Fitting a minibinder to 50S ribosomal protein L33

The binder covers an exposed strand, a neighbouring helix face and nearby loops on the target, 50S ribosomal protein L33 from Pseudomonadota. It is a 63-residue minibinder that pairs its first strand with the target's and lays its second helix alongside.

Target sequence: MADKIVIMLLNLNLERPTTLGAPFFQATVAAVMDLEVEMYFAGDSAKLLIRGVAETIHPGTAHEKSVYSFMQDAHEAGCRFFACAGAMEEHGLTLDNAIPQLDGVHGGGTFIGEVIEDHVVTLTY

Starting binder sequence: SKELVPIVINGKLVKMPEDELLEKVRKGEIDPKNVHIQPNKLTDEEFFLAFAAQSKILAIAIQ

In silico complex, binder last:
């Protein structure tokens, strides 16, 4: 029986914002159901962790919820946010310019160590 | 197609009806831990079909 969800944000397209709220909504729902939820930000998704970026991105209209609002809801519900170290370097993300919801920086070994566990379901985006 | 769910299984993009996909998961023919989405290869419509199916598969895996 799975009790932990690990979400890898690898292939998100920040120029097509319509779908960007979905992973964070899914994470929020899972956390509300008392599952342990971690989100790893890789590739271009790491840009979402830089202050000021996700506020400007809206899956709907500009009057509707921003991607950052989706991220805030997920984190408040208990989801943990981890940046992949390579993606930080690639996009200029630093601990100094990150949103307050960034919970840590990890290499790929941490991700692999978690996703091989029988109790973990992995979702890749 | 609106009826075909585009989902990644064992590293391969496949397309099948949602009901068939869920039946295979319930029968143990598809491991719910090996079902993923590749948003950059999908239209918005295809993404939300895959997202809806994945959400139902997740419910099976955690129940």
């Amino acid at each position: 029986m799975a009790d932990k969800i690990v979400i890898m944000l690898l292939n998100l397209n920040l120029e097509r914002p319509t779908t960007l709220g979905a992973p964070f909504f899914q994470a929020t729902v899972a956390a509300v159901m008392d599952l342990e939820v971690e989100m790893y930000f890789a590739g271009d998704s790491a840009k979402l962790l830089i202050r000021g970026v996700a506020e400007t991105i809206h899956p709907g209209t500009a009057h509707e919820k921003s991607v950052y609002s989706f991220m805030q809801d997920a984190h408040e519900a208990g989801c943990r946010f981890f940046a992949c170290a390579g993606a930080m370097e690639e996009h200029g993300l630093t601990l100094d310019n990150a949103i307050p919801q960034l919970d840590g920086v990890h290499g790929g070994g941490t991700f692999i160590g978690e996703v091989i566990e029988d109790h973990v379901v992995t979702l890749t985006y | 197609s609106k009826e075909l769910v585009p989902i990644v299984i064992n590293g391969k993009l496949v397309k099948m009806p949602e009901d068939e996909l869920l039946e295979k998961v319930r029968k143990g023919e598809i491991d719910p831990k090996n079902v993923h989405i590749q948003p950059n290869k999908l239209t918005d419509e295809e993404f939300f079909l895959a997202f809806a199916a994945q959400s139902k598969i997740l419910a099976i895996a955690i129940q």

All structures and effects on binding here are computed, not measured. Replacements are always in the binder, and each variant is compared with the reference, the best design so far.

Problem. Is predicted binding lower or higher after V8->T, N40->D, F51->L and Q63->S? Binder F51 rests on target A22, Q26 and Y125, and binder N40 on target N11. Binder Q63 grazes target M1, while V8 has no steady partner.

Solution. Lower, so the starting design remains the reference. The variant cannot be placed reliably. Losing the F51 ring may matter, but the replacements cannot be separated.

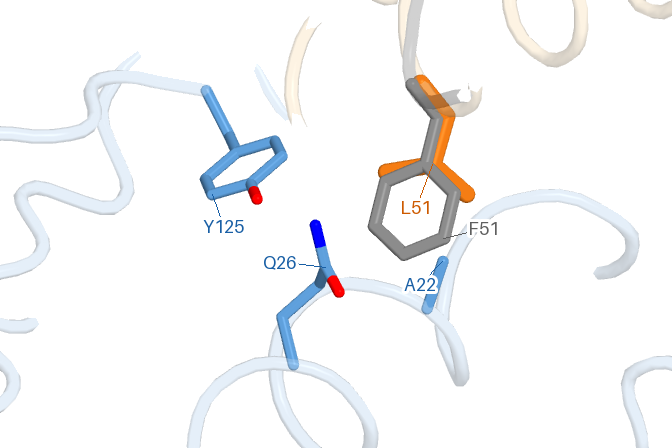
F51->L beside target A22, Q26 and Y125, with the old side chain gray, the new one orange and target residues blue. Each close-up shows one of several predicted models, with close polar atoms joined by dashes; only those that persist from model to model count as bonds in the text.

Problem. How would I37->L, P39->Y, D44->T and F48->Q change the interaction? Binder I37 pairs with target T124 and, like P39, touches target Y125. Binder D44 forms a salt bridge with target R16 and bonds to target T18, while F48 covers target T18 and T19.

Solution. They are predicted to weaken it and are dropped. No dependable pose emerges. Losing the salt bridge or the rigid proline could contribute.

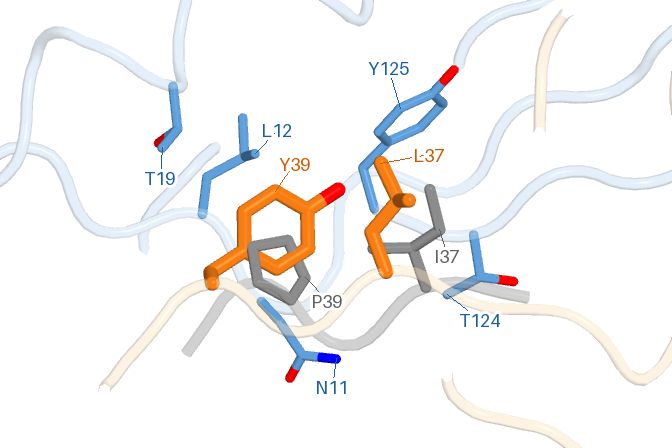
P39->Y and I37->L with target N11, L12, T19, T124 and Y125.

Problem. What consequence do L4->P and S55->N have for binding? Binder L4 makes no lasting contact, and S55 only brushes target Q26.

Solution. Predicted binding becomes much stronger, and both replacements enter the reference. Binder N55 hydrogen-bonds to target Q26, plausibly because its amide reaches farther than serine's hydroxyl. Binder K33 shifts its bond from the backbone of target D118 to that of V115, and binder V35 gains packing on target L123, though some other contacts lapse. Binder P4 has no steady partner but could act through the fold, so neither replacement earns sole credit.

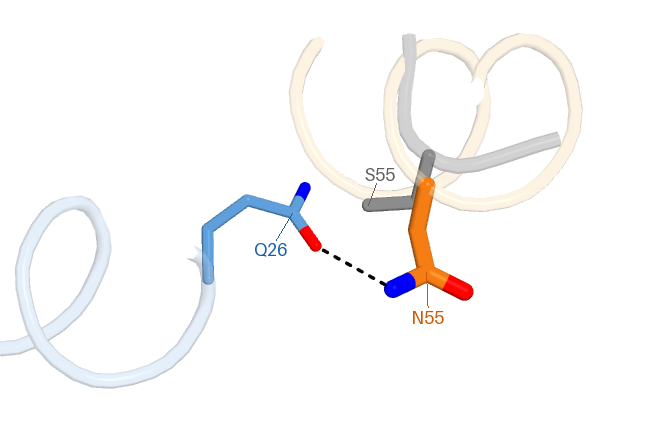
S55->N with target Q26.

Problem. Binder Q38 sits in a loop without a steady target contact. Is the Q38->D variant going to bind worse?

Solution. No, it is predicted to bind better and becomes the reference. Binder D38 meets target N11, while binder N40 trades packing for hydrogen bonds to target N13 and the backbone of target N11. The shorter side chain may let the two loops settle together.

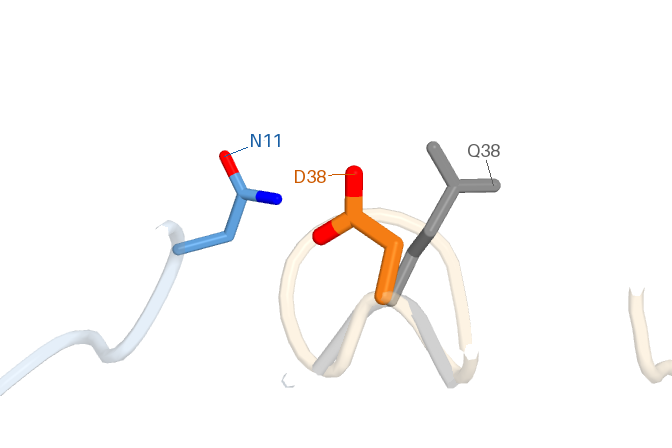
Q38->D with target N11.

Problem. Would I regret ordering P32->A, F47->R, L58->F and A61->L? Binder P32 grazes target V121, and F47 lies against target T19, A22 and Y125. Binder L58 touches target I5, and A61 shares a backbone bond with target A2.

Solution. Probably, as predicted binding gets far worse. The reference stays. Without a trustworthy pose the cause is uncertain, though charged arginine seems ill suited to the largely nonpolar site of F47.

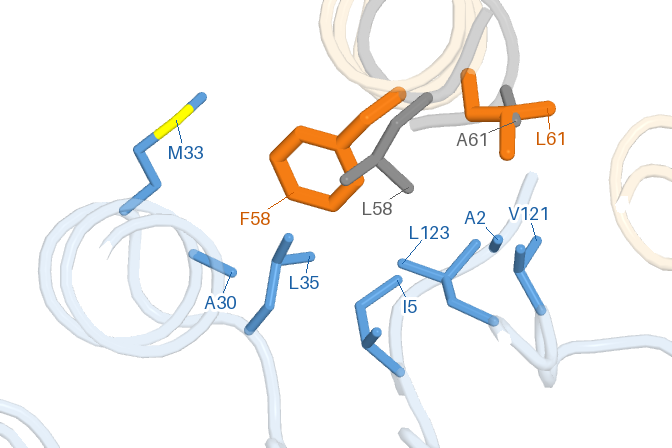
L58->F and A61->L, laid onto the earlier design's pose, near target A2, I5, M33 and L35.

Problem. Would swapping the reference for the N40->L, L58->H variant improve our hit? Binder N40 hydrogen-bonds to target N11 and N13, and binder L58 leans on target I5.

Solution. No, it is a large predicted setback, with no clear placement on the target. Leucine cannot make side-chain hydrogen bonds, and histidine brings polarity to a greasy patch. Either could be responsible.

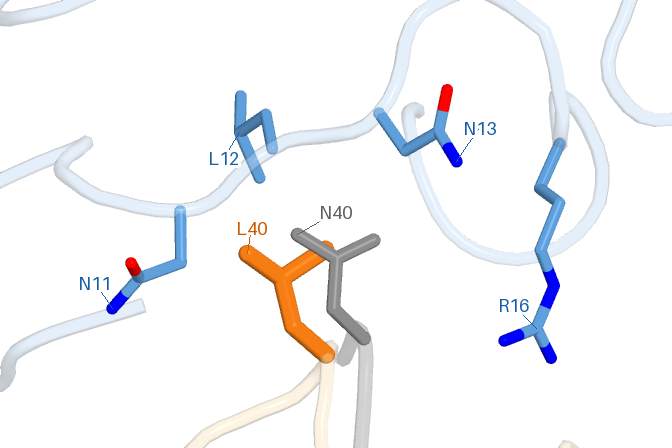
N40->L, laid onto the earlier design's pose, with target N11, L12, N13 and R16.

Problem. Is binding lower or higher after I62->L? This residue ends the binder's second helix and touches target A2, M33 and L35.

Solution. Lower in the prediction, so isoleucine stays. Leucine keeps target A2 and L35 but loses M33, and the backbone bond from binder A61 to target A2 disappears. The different branching probably unsettles the helix end.

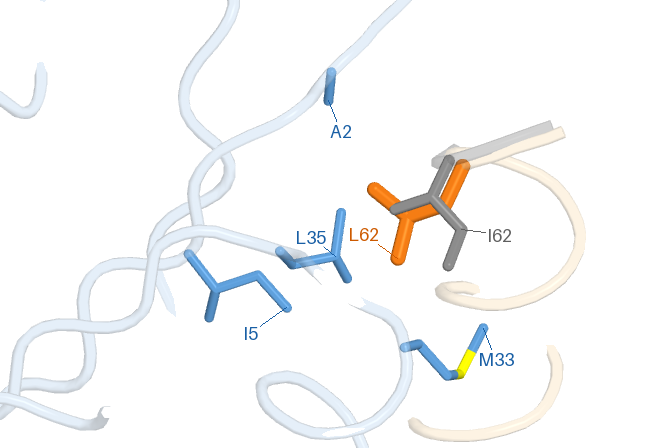
I62->L with target A2, I5, M33 and L35.

Problem. How would N34->E and F47->Y change the interaction? Binder N34, in the strand, skims target T122, while F47 sits on target T19, A22 and Y125.

Solution. They are expected to weaken it greatly and are not kept. Binder Y47 retains the packing and adds a hydrogen bond to the backbone of target T19. However, binder E34 has no steady contact, and K33 and V35 lose their backbone bonds to target T122. Frayed strand pairing likely outweighs the new bond, whichever replacement causes it.

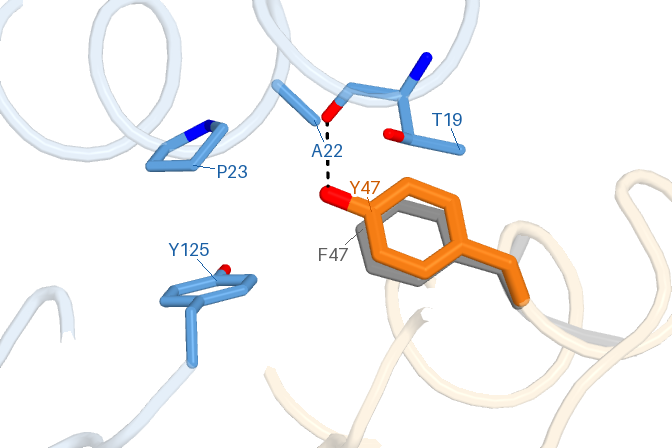
F47->Y with target T19, A22, P23 and Y125.

Problem. What consequence do V35->Y and F48->K have for binding? Binder V35 pairs with target T122 and T124 and touches L123 between them. Binder F48 covers target T18 and T19.

Solution. Modelled binding becomes much weaker, and the reference stands. Binder Y35 preserves the pairing and also reaches target V121, but K48 finds no stable partner and binder D44 stops packing against target T18. Loss of the F48 ring is the likelier cause, though it is not isolated.

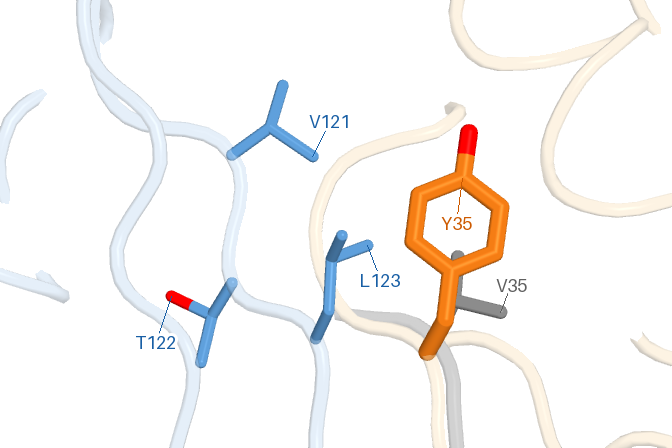
V35->Y with target V121, T122 and L123.

Problem. Is the P39->M variant going to bind worse? This loop proline nestles against target N11, L12 and Y125, and its backbone bonds to target R16.

Solution. Yes, it is predicted to be far worse, so proline stays. Methionine keeps target L12 and Y125 but loses N11 and R16, and binder K33 and V35 unpair from target T122. Proline's ring probably holds the loop in a shape that also supports the strand.

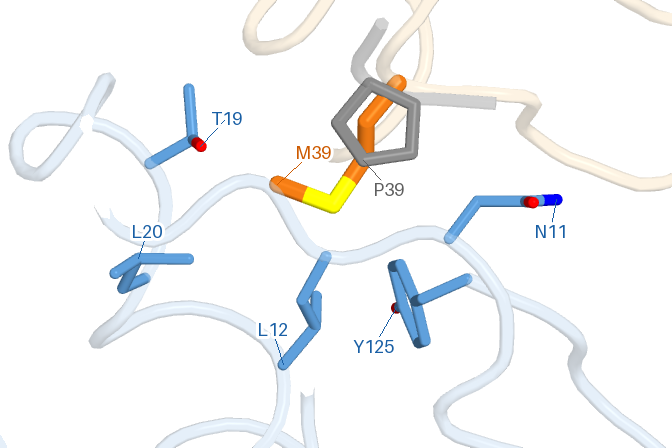
P39->M with target N11, L12, T19, L20 and Y125.

Problem. Would I regret ordering V8->I, L13->D, V14->I and Q63->S? All lie in binder loops. Q63 grazes target M1, and the others have no steady target contact.

Solution. No, predicted binding improves, and all four join the reference. Binder S63 still only grazes target M1 and the others remain unengaged, so the contacts do not explain the gain.

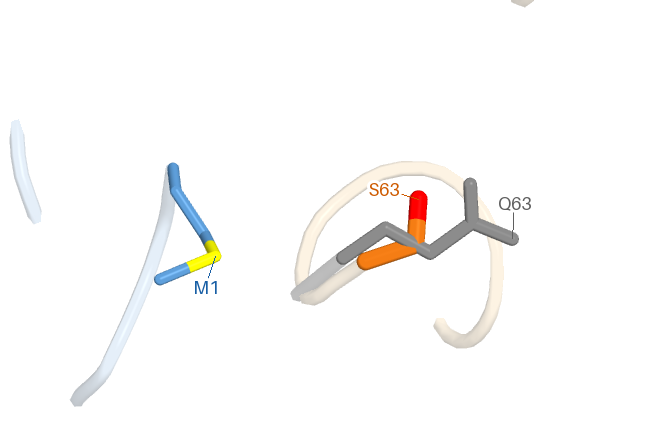
Q63->S with target M1.

Problem. Would adopting K33->R, D38->K, D44->T and Q54->M improve our hit? Binder K33 bonds to the target backbone at V115, E117, V120 and T122. Binder D38 touches target N11, D44 forms its salt bridge with target R16, and Q54 bonds to target Q26 and Y125.

Solution. No, it is a severe computed setback, and the pose is unresolved. Removing acids and adding lysine near target R16 may be unfavorable, but no single replacement can be blamed.

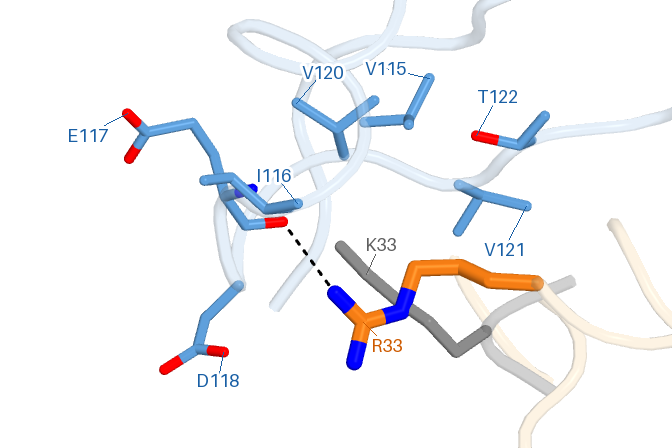
K33->R with target V115, E117, V120 and T122.

Problem. Is binding lower or higher after K33->N, V35->I, P39->V and I62->L? Binder K33 and V35 hold the target strand and the backbone preceding it. Binder P39 meets target N11, L12, R16 and Y125, and binder I62 touches target A2 and L35.

Solution. Far lower, by prediction, so none is kept. Binder N33 bonds only to target T122, I35 merely brushes target T124, and V39 exchanges target N11 for T19. Binder A61 loses its bond to target A2, as with I62->L alone. Several losses probably add up.

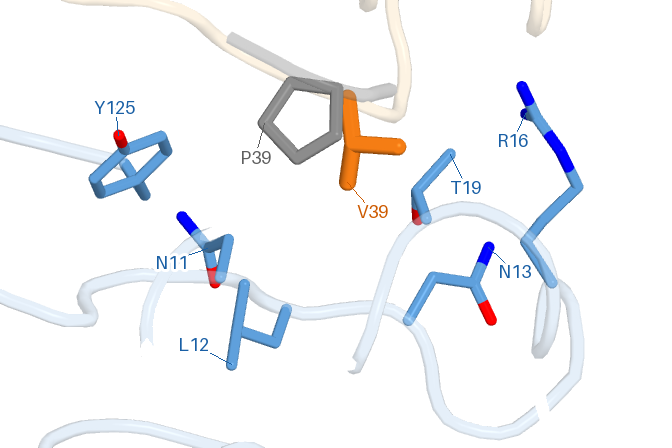
P39->V with target N11, L12, R16, T19 and Y125.

Problem. How would F51->I and Q54->F change the interaction? Binder F51 rests on target A22, Q26 and Y125. Binder Q54 bonds to the latter two and touches target L123.

Solution. They likely would not change predicted binding, and the reference stays. Binder I51 keeps only target Y125, while F54 spreads over target I5, Q26, V121 and L123. The new ring may make up for the lost ring and hydrogen bonds.

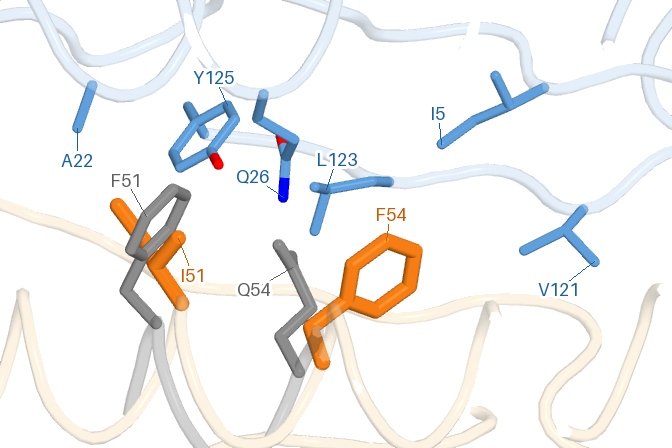
Q54->F and F51->I with target I5, A22, Q26, V121, L123 and Y125.

Problem. What consequence does L58->F have for binding? This helix leucine contacts target I5.

Solution. Predicted binding becomes weaker, so leucine is retained. Phenylalanine reaches target A30, L35 and V121 as well as I5, so the contacts alone do not explain the loss. The ring may be too bulky to sit comfortably.

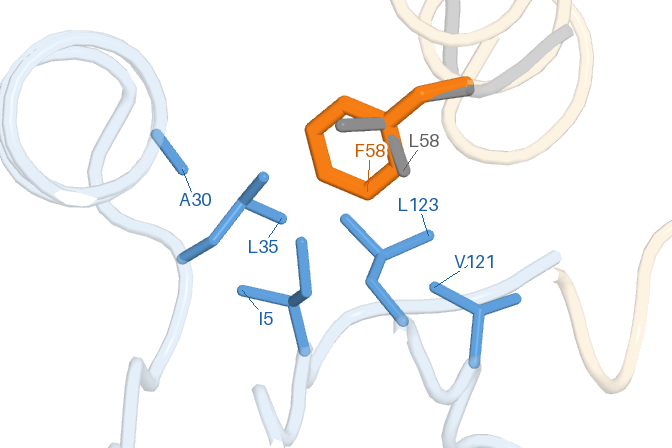
L58->F with target I5, A30, L35, V121 and L123.

Problem. Would swapping in V35->S, H36->S, D38->N and S63->F improve our hit? Binder V35 pairs with the target strand and touches its L123, while H36 lies on target T124. Binder D38 meets target N11, and S63 skims target M1.

Solution. No, it is predicted to be a lateral change and is not adopted. Binder S35 keeps the backbone pairing and N38 still meets target N11, while S36 scarcely reaches target T124 and F63 has no steady partner. This stretch of strand seems to rely mostly on its backbone.

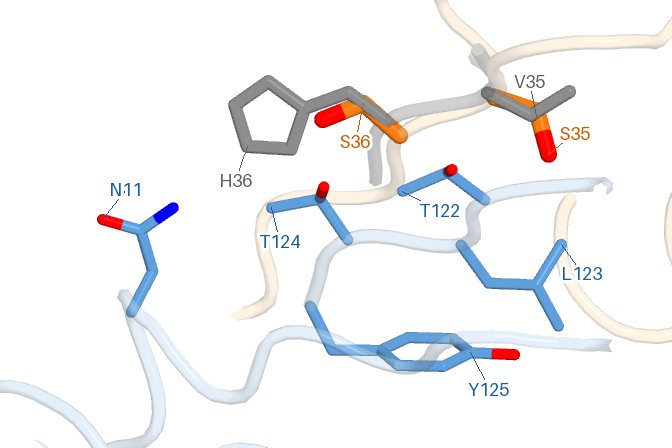
V35->S and H36->S with target N11, T122, L123, T124 and Y125.

The best design overall carries L4->P, V8->I, L13->D, V14->I, Q38->D, S55->N and Q63->S. It is predicted to bind far better than the start, with a confidently modelled interface.

Final binder sequence: SKEPVPIIINGKDIKMPEDELLEKVRKGEIDPKNVHIDPNKLTDEEFFLAFAAQNKILAIAIS

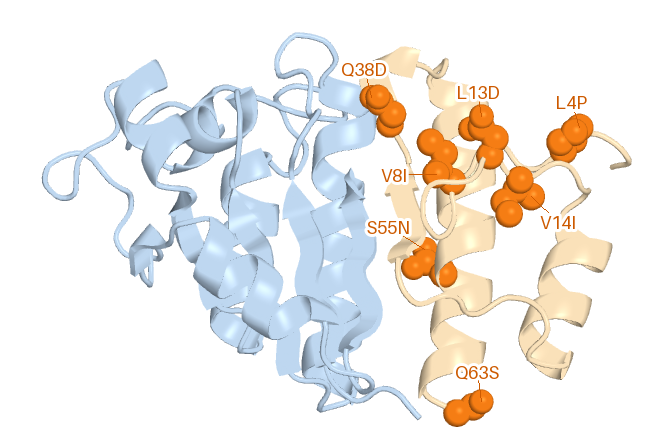
The final complex, with the target pale blue, the binder pale orange and side chains that differ from the start as orange spheres.

The predictions favor a binder whose residues 33, 35 and 37 pair by backbone with target T122 and T124, with lysine at 33 reaching the backbone of target V115, E117 and V120. Small side chains at binder 35 and 36 appear tolerable while that pairing holds. In the following loop they favor aspartate or perhaps asparagine at 38, proline at 39 and a hydrogen-bonding asparagine at 40.

Along the binder's helix, the favored pattern is an acid at 44 facing target R16, phenylalanines at 47 and 48 against the target helix, a ring at 51 or possibly 54, and asparagine at 55 for target Q26. These preferences are inferred from combined replacements. Single replacements support leucine over phenylalanine at 58 and isoleucine over leucine at 62. The predictions argue against loosening the strand pairing, replacing the proline at 39, putting charges in the aromatic patch, or adding bulk merely to touch more of the target.